# Mutating a nanobody against an archaeal cupin

The target is a Cupin type-2 domain-containing protein from Archaea: MRTDTEVYNVNDILEIMSKDGDWCCTFLQSRSMDAGVLRLKPGEDDPQSPHVNDEIYYIIKGDGFITIEGKDVPIKEGSVIFVPAKAKHKFHSNTKELIALYIFAGRDEDITS

The starting nanobody, numbered sequentially along its chain: QVQLQESGGGLVQAGGSLRLSCAASGSILKIPAMGWYRQAPGKEREQVAGIDSFGNTIYADSVKGRFTISRDNDTVYLQMNSLKPEDTAVYYCAASRFPDGDLPEGKAYWGQGTQVTVSS

Here is the predicted structure of the unmutated complex.
């Protein structure tokens, strides 16, 4: 799929996710980043494992917690969370639907000697 | 809605090679991560290899240097060289819409599995 569309609307992405029943949708893949939206219902498991990528989450809607390397951090609408590469993390304890934008940074091959 | 179709399994003598492939279909959405798991009888299922959209790869220690994962769009391959009887297992293709190279088991899409048998 081409990636030359540069304007996205999160509501359109959420509508697609609802039709497909998916918990997330990656809508952008480029050389230097992937971006998408995740949605977790209350009690829905966040299936994430540690990633080799640095990542940012922006909380679009909802509240709850994110556990990062065993430490619980409260989050709410507007929270921006940096998760460094390889850090274990999970969203949890949201009492309402939690919606977040995610951005995964690519890695420069020069760094990985 | 993602369907994974595996191919390339079979019977091979120790020291031989096989190439597995897995094509994803049935979705217009991106699939940022793909990989392979295996399960031998009486053993727990283990991740063999994974690849993300940036080309970062991971391998189980037991296959490093012998197996190579690669990807072309929504098709993932596993080149298996220097096969040992201990590699005998059902190999499962896995895919995720989340860019997680360690493929989350609870929300990954799975193929039906393909048998690899390595005879001595």
């Amino acid at each position: 799929m081409r990636t030359d569309t540069e304007v996205y609307n999160v509501n359109d992405i959420l509508e697609i996710m609802s039709k497909d029943g998916d918990w997330c949708c990656t809508f952008l893949q480029s050389r230097s980043m992937d971006a998408g939206v995740l949605r977790l219902k209350p009690g829905e498991d966040d299936p994430q494992s540690p990633h080799v990528n640095d990542e940012i989450y922006y909380i679009i809607k909802g509240d709850g917690f994110i556990t990062i390397e065993g430490k619980d951090v409260p989050i709410k609408e507007g929270s921006v969370i940096f998760v460094p590469a390889k850090a274990k993390h999970k969203f949890h304890s949201n009492t309402k639907e939690l919606i977040a934008l995610y951005i995964f940074a690519g890695r420069d091959e020069d760094i990985t000697s | 809605q993602v369907q994974l179709q595996e191919s390339g399994g079979g019977l091979v003598q120790a020291g031989g090679s096989l190439r597995l492939s897995c094509a994803a279909s049935g979705s217009i959405l991106k699939i940022p991560a793909m990989g392979w798991y295996r399960q031998a009888p009486g053993k727990e299922r283990e991740q063999v290899a994974g690849i993300d959209s940036f080309g970062n790869t991971i391998y189980a220690d037991s296959v490093k240097g012998r197996f190579t994962i690669s990807r072309d769009n929504d098709t993932v391959y596993l080149q298996m060289n220097s096969l040992k009887p201990e590699d005998t297992a059902v190999y499962y293709c896995a895919a995720s819409r989340f860019p997680d190279g360690d493929l989350p088991e609870g929300k990954a899409y799975w193929g039906q599995g393909t048998q690899v048998t390595v005879s001595s």

Every structure and effect on binding described here comes from computer prediction, not measurement.

## Step 1: What does asparagine in place of both Arg97 and Asp100 do for the nanobody?

Prediction: The modelled interface improves. In CDR3, Asn97 trades arginine's salt bridge with the target's Asp22 for a hydrogen bond and keeps the backbone bond to Thr26. Asn100 still bonds to the backbone of the target's Ser49 and adds a hydrogen bond to His51. Neutral amides seem adequate here, though their separate effects are unknown. This pair sets the baseline, the best design so far.

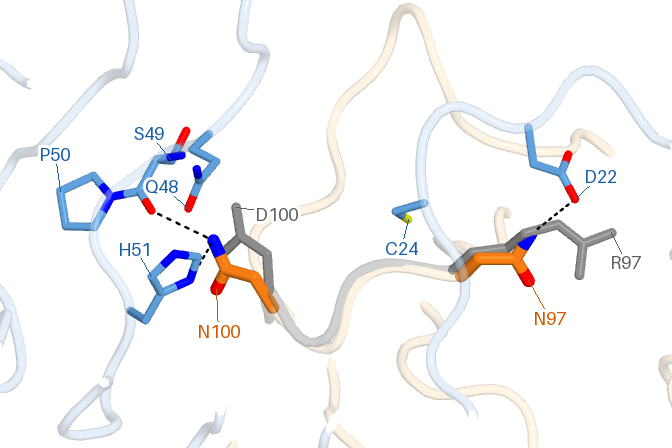
Asparagine at 97 and 100 near the target's Asp22, Ser49 and His51, with old side chains gray, new ones orange and target residues blue. Throughout, dashed lines are the polar contacts of just the one model drawn; the discussion ignores those that don't recur across predictions.

## Step 2: How does arginine in place of Asp102 fare?

Prediction: It ranks higher and joins the baseline. Both side chains at this CDR3 position rest against the target's Ser49, so contacts do not explain the gain. Reversing the charge may suit a target rich in acidic residues.

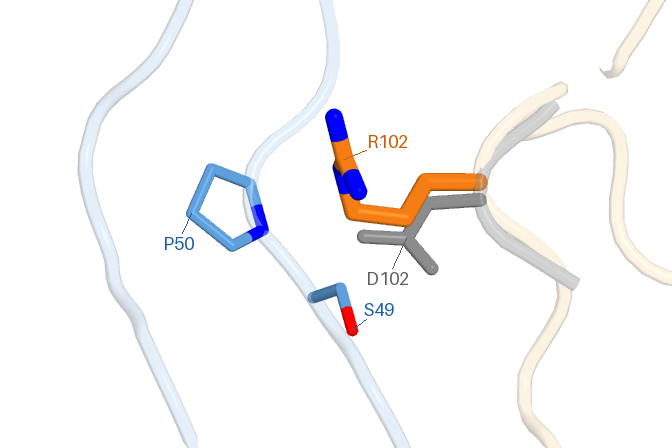
Arginine in place of Asp102, with the target's Ser49 and Pro50.

## Step 3: What about tyrosine in place of Leu29 and threonine in place of Asn100?

Prediction: The pair is computed to be favorable, and both carry forward. In CDR1, leucine only grazes the target, whereas tyrosine's broad ring packs against its Cys25 and Phe27. Thr100 gives up hydrogen bonds to the target's backbone but stays on His51 and reaches Phe104. Added packing at either site could account for the improvement.

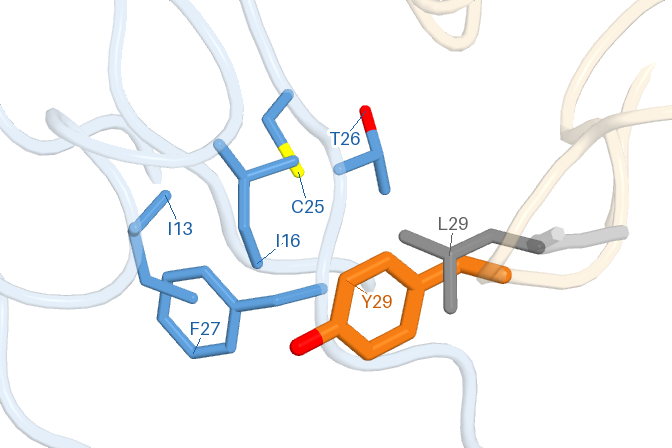
Tyrosine in place of Leu29, with the target's Cys25, Thr26 and Phe27.

## Step 4: What happens with isoleucine in place of Ser53 and serine in place of Pro104?

Prediction: The design ranks far lower, so the baseline stays. In CDR2, isoleucine still touches the target's Gln29 but has no hydroxyl to bond with Asp34. In CDR3, serine loses most of proline's packing on the target's Pro47. Either loss could be responsible.

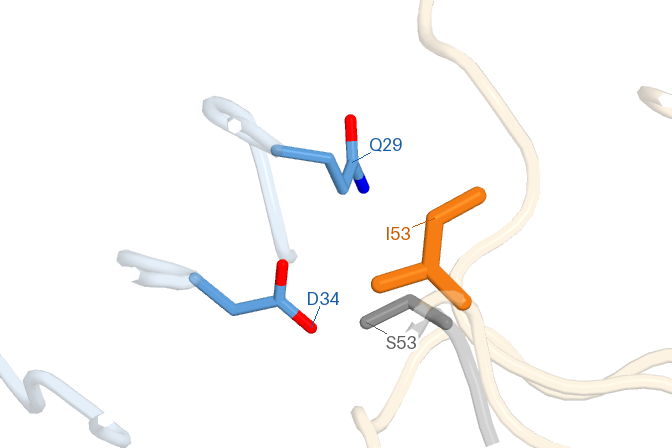
Isoleucine in place of Ser53, with the target's Gln29 and Asp34.

## Step 5: How does the target respond to glutamate in place of Pro32?

Prediction: The modelled interface deteriorates, and proline stays. Glutamate keeps this CDR1 position's contact with the target's Thr26 and adds a hydrogen bond to Gln29, but brings negative charge close to Asp34. The binder's Tyr29 also loses its packing. Repulsion and a shifted loop may outweigh the new salt bridges formed by the binder's Lys30.

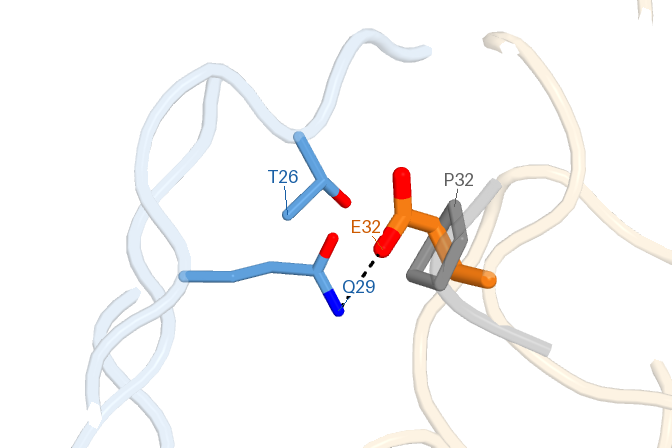
Glutamate in place of Pro32, with the target's Thr26 and Gln29.

## Step 6: What follows from aspartate in place of Tyr29 and arginine in place of Ser53?

Prediction: This combination ranks much worse and is dropped. Arg53 looks well connected, with a salt bridge to the target's Asp34 and hydrogen bonds to the backbone of Ser30 and Met33. Asp29, however, abandons the target's Cys25 and Phe27, a greasy patch poorly suited to a carboxylate. That loss may dominate, although arginine's bulk could also hurt.

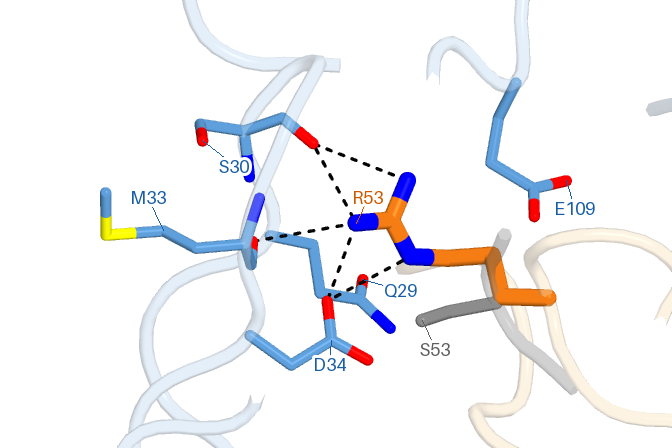
Arginine in place of Ser53, with the target's Ser30, Met33 and Asp34.

## Step 7: What comes of lysine in place of Pro32 and glutamine in place of Phe98?

Prediction: The pair is computed to be strongly unfavorable and is not kept. No reliable binding arrangement emerges, so new contacts cannot be read. In the baseline, Pro32 rests on the target's Thr26, while CDR3's Phe98 sits in a pocket lined by the target's Trp23, Cys24, Gln48, Tyr102 and Phe104. Flexible, polar replacements plausibly fit these surfaces poorly.

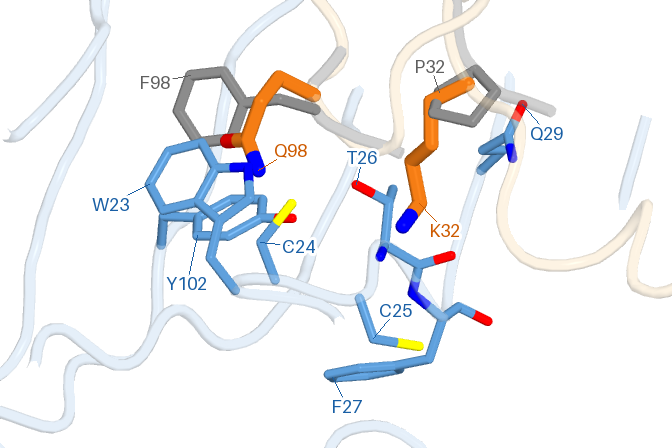
Glutamine at 98 and lysine at 32, overlaid on the baseline's pose near the target's Trp23, Thr26 and Tyr102.

## Step 8: How do tyrosine in place of Phe98 and asparagine in place of Gly101 compare?

Prediction: The design ranks better and becomes the baseline. Tyrosine preserves phenylalanine's packing and adds hydrogen bonds to the target's Gln48, Glu55 and Tyr57. A ring tipped with a hydroxyl suits a pocket with both aromatic and polar groups. Position 101, also in CDR3, makes no lasting contact before or after, so tyrosine is the likelier contributor, though asparagine could affect loop shape.

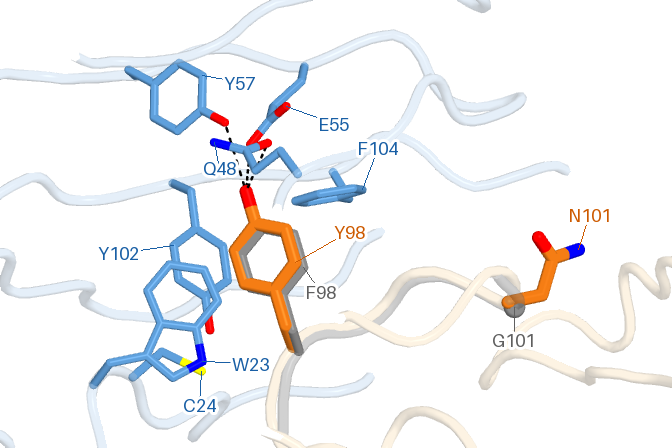
Tyrosine at 98 and asparagine at 101, with the target's Gln48, Glu55 and Tyr57.

## Step 9: What does threonine in place of Tyr98 do?

Prediction: The modelled interface deteriorates sharply, and tyrosine stays. Threonine also carries a hydroxyl, but it only brushes the target's Trp23 and Cys24. The bonds to Gln48, Glu55 and Tyr57 vanish, along with the packing on the target's Tyr102 and Phe104. This single mutation suggests that the pocket needs the ring's size and reach.

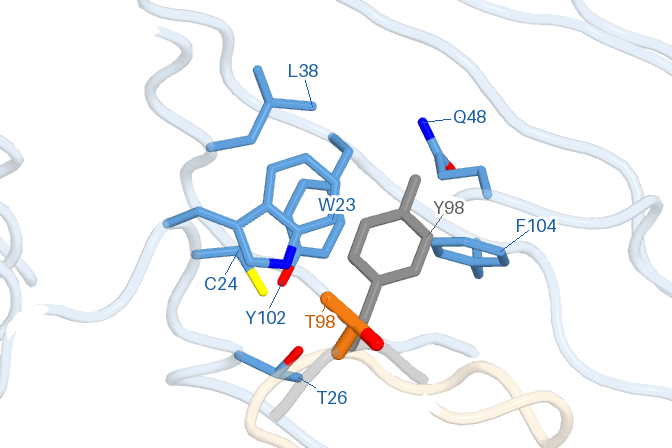
Threonine in place of Tyr98, with the target's Trp23, Cys24, Tyr102 and Phe104.

## Step 10: What about asparagine in place of Lys30 and arginine in place of Pro99?

Prediction: The pair ranks far lower, with no dependable pose, and is set aside. In the baseline, CDR1's Lys30 lies against the target's Gln29 and bonds to it through the backbone. CDR3's Pro99 nestles against the target's Asp34, Tyr102 and Phe104. A long, charged arginine may not fit there, but the mutations cannot be judged separately.

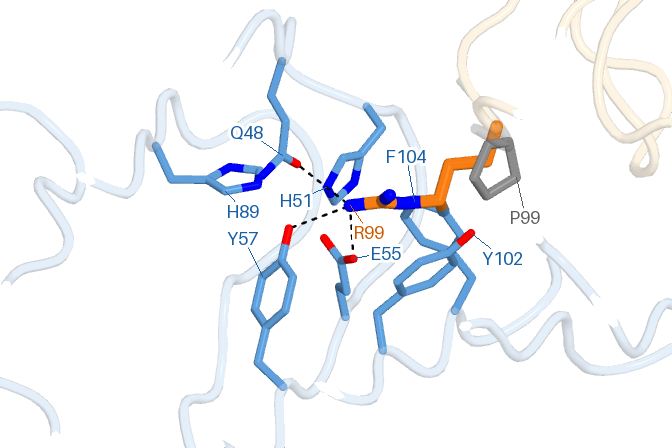
Arginine in place of Pro99, with the target's Glu55, Tyr102 and Phe104.

## Step 11: What happens with leucine in place of Phe54 and aspartate in place of Asn97?

Prediction: The result is computed to be highly unfavorable, leaving the baseline unchanged. In CDR2, phenylalanine spreads across the target's Arg31 through Asp34, plus Ala105 and Gly106; leucine retains only Ser32. Asp97 keeps its backbone bond to the target's Thr26, but faces Asp22 with a like charge where asparagine made a hydrogen bond. Both changes plausibly cost something.

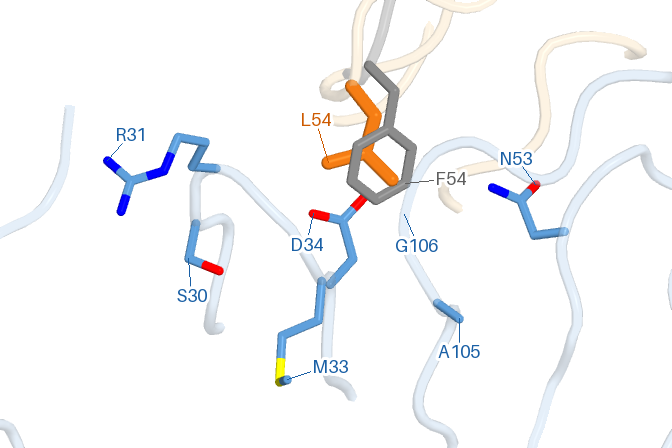
Leucine in place of Phe54, with the target's Arg31, Met33, Asp34 and Ala105.

## Step 12: How does leucine in place of Phe54 fare with isoleucine in place of Pro104?

Prediction: This design also ranks much worse and is dropped. Leucine again loses most of the ring's packing, despite a new backbone bond to the target's Arg107. Ile104 keeps the target's Pro47 and adds Trp23, while the binder's Arg102 and Lys107 lose contacts. The recurring leucine suggests that the aromatic ring matters, although this mutation is never tested alone.

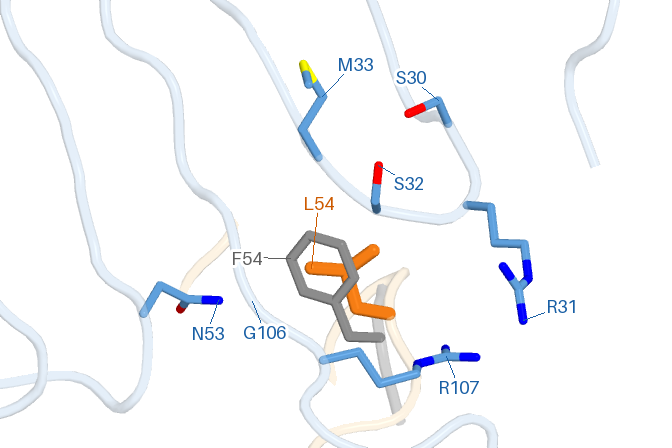
Leucine in place of Phe54, with the target's Arg31, Ser32 and Arg107.

## Step 13: What follows from serine in place of Ile31 and leucine in place of Asp52?

Prediction: The ranking falls steeply, no trustworthy pose is found, and neither mutation is kept. Contacts explain little, since CDR1's Ile31 only skims the target's Gln29 and CDR2's Asp52 hardly meets its Asn53. These residues may instead support the shapes of the binding loops.

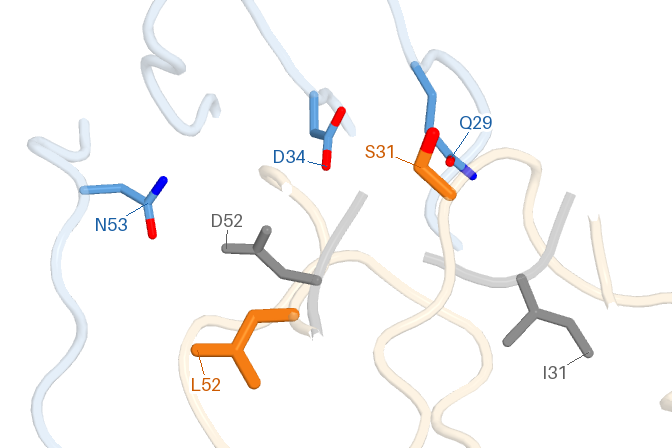
Serine at 31 and leucine at 52, overlaid on the baseline's pose near the target's Gln29, Asp34 and Asn53.

## Step 14: What does valine in place of Lys107 do?

Prediction: It ranks lower, so lysine remains. This CDR3 lysine lies along the target's Trp23 and Pro47 and forms a salt bridge with Glu44. Short, uncharged valine keeps only Trp23, and the binder's Tyr98 loses its bond to the target's Glu55. Both length and positive charge appear useful.

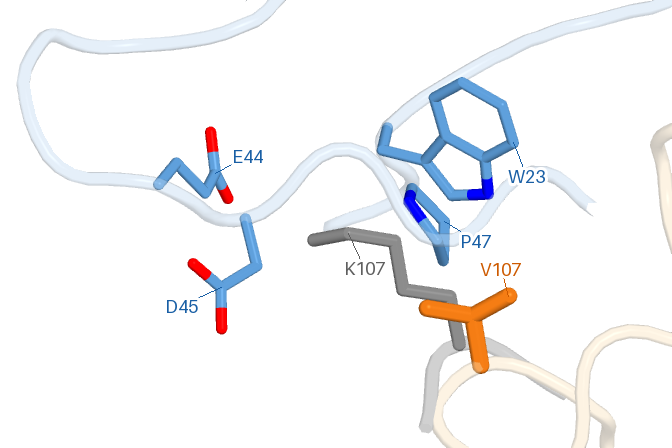
Valine in place of Lys107, with the target's Trp23, Glu44 and Pro47.

## Step 15: What comes of serine in place of Pro32 and histidine in place of Tyr109?

Prediction: The modelled interface deteriorates substantially, and the baseline holds. Serine hydrogen-bonds to the target's Thr26 and Gln29, but the binder's Tyr29 and Lys30 lose contacts, as they did with glutamate here. Proline's rigidity may help position CDR1. In CDR3, the shorter histidine loses tyrosine's hydrogen bond to the target's Asp22, which could also contribute.

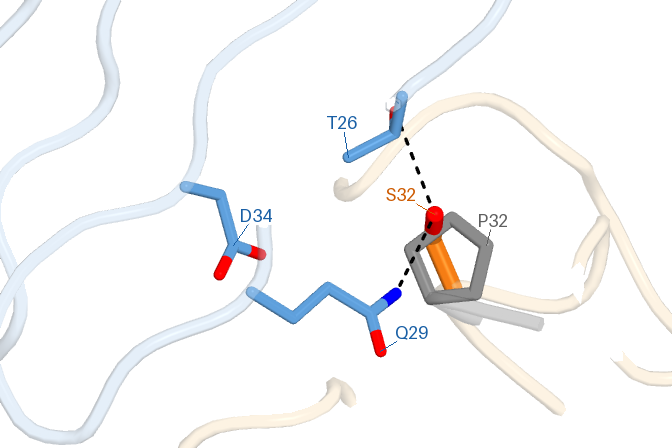
Serine in place of Pro32, with the target's Thr26, Gln29 and Asp34.

## Step 16: How do arginine in place of Ser53 and isoleucine in place of Pro99 fare?

Prediction: The pair ranks far worse, yields no convincing pose and is discarded. Both original residues meet the target's Asp34, serine by hydrogen bonding and proline by packing. Larger side chains may crowd this area, and removing proline may loosen CDR3 beside Tyr98.

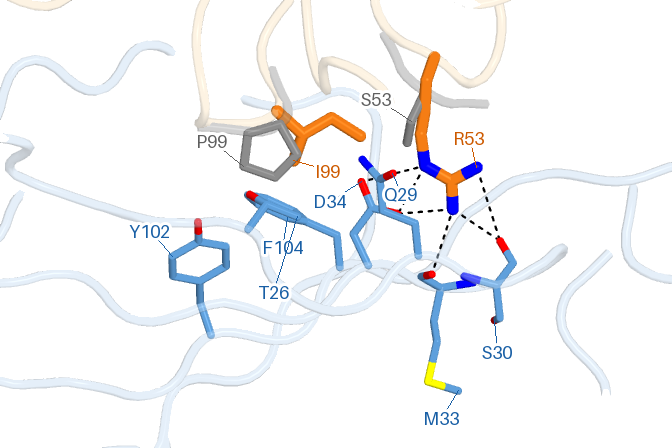
Arginine at 53 and isoleucine at 99, with the target's Asp34, Tyr102 and Phe104.

## What this target wants from a binder

The best design comes from step 8 and carries Tyr29, Asn97, Tyr98, Thr100, Asn101 and Arg102. It ranks far higher than the start, with moderate confidence in its predicted interface.

Its sequence is: QVQLQESGGGLVQAGGSLRLSCAASGSIYKIPAMGWYRQAPGKEREQVAGIDSFGNTIYADSVKGRFTISRDNDTVYLQMNSLKPEDTAVYYCAASNYPTNRLPEGKAYWGQGTQVTVSS

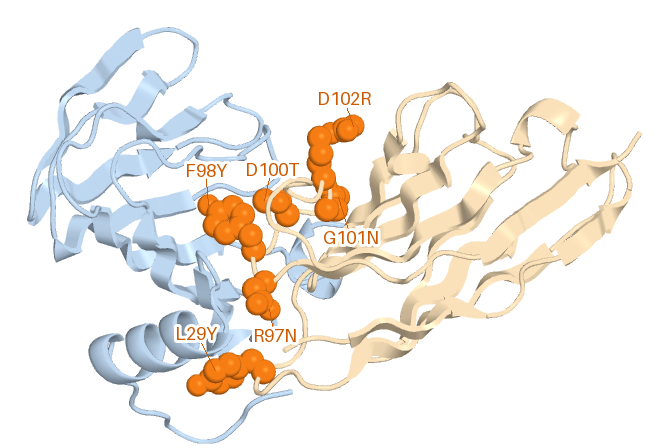
The final complex, with the target pale blue, the binder pale orange and side chains that differ from the start as orange spheres.

The predictions favor aromatic rings on the binder. Tyr98 fills the pocket around the target's Trp23, Tyr102 and Phe104 and bonds to its polar groups. Phe54 covers the target's Arg31 to Asp34 stretch, and Tyr29 its Cys25 and Phe27.

Around those rings, they favor partners for the target's acidic residues: the binder's Lys107 for Glu44, Ser53 for Asp34, and Asn97 and Tyr109 for Asp22. They also favor arginine over aspartate at binder position 102, threonine at 100, and compact prolines at 32, 99 and 104.

The predictions argue against shrinking the rings, shortening Lys107, placing negative charge near the target's Asp22 or Asp34, or changing the binder's Ile31 and Asp52 together. The evidence is clearest at binder positions 32, 98, 102 and 107, which were mutated alone; elsewhere it rests on paired mutations.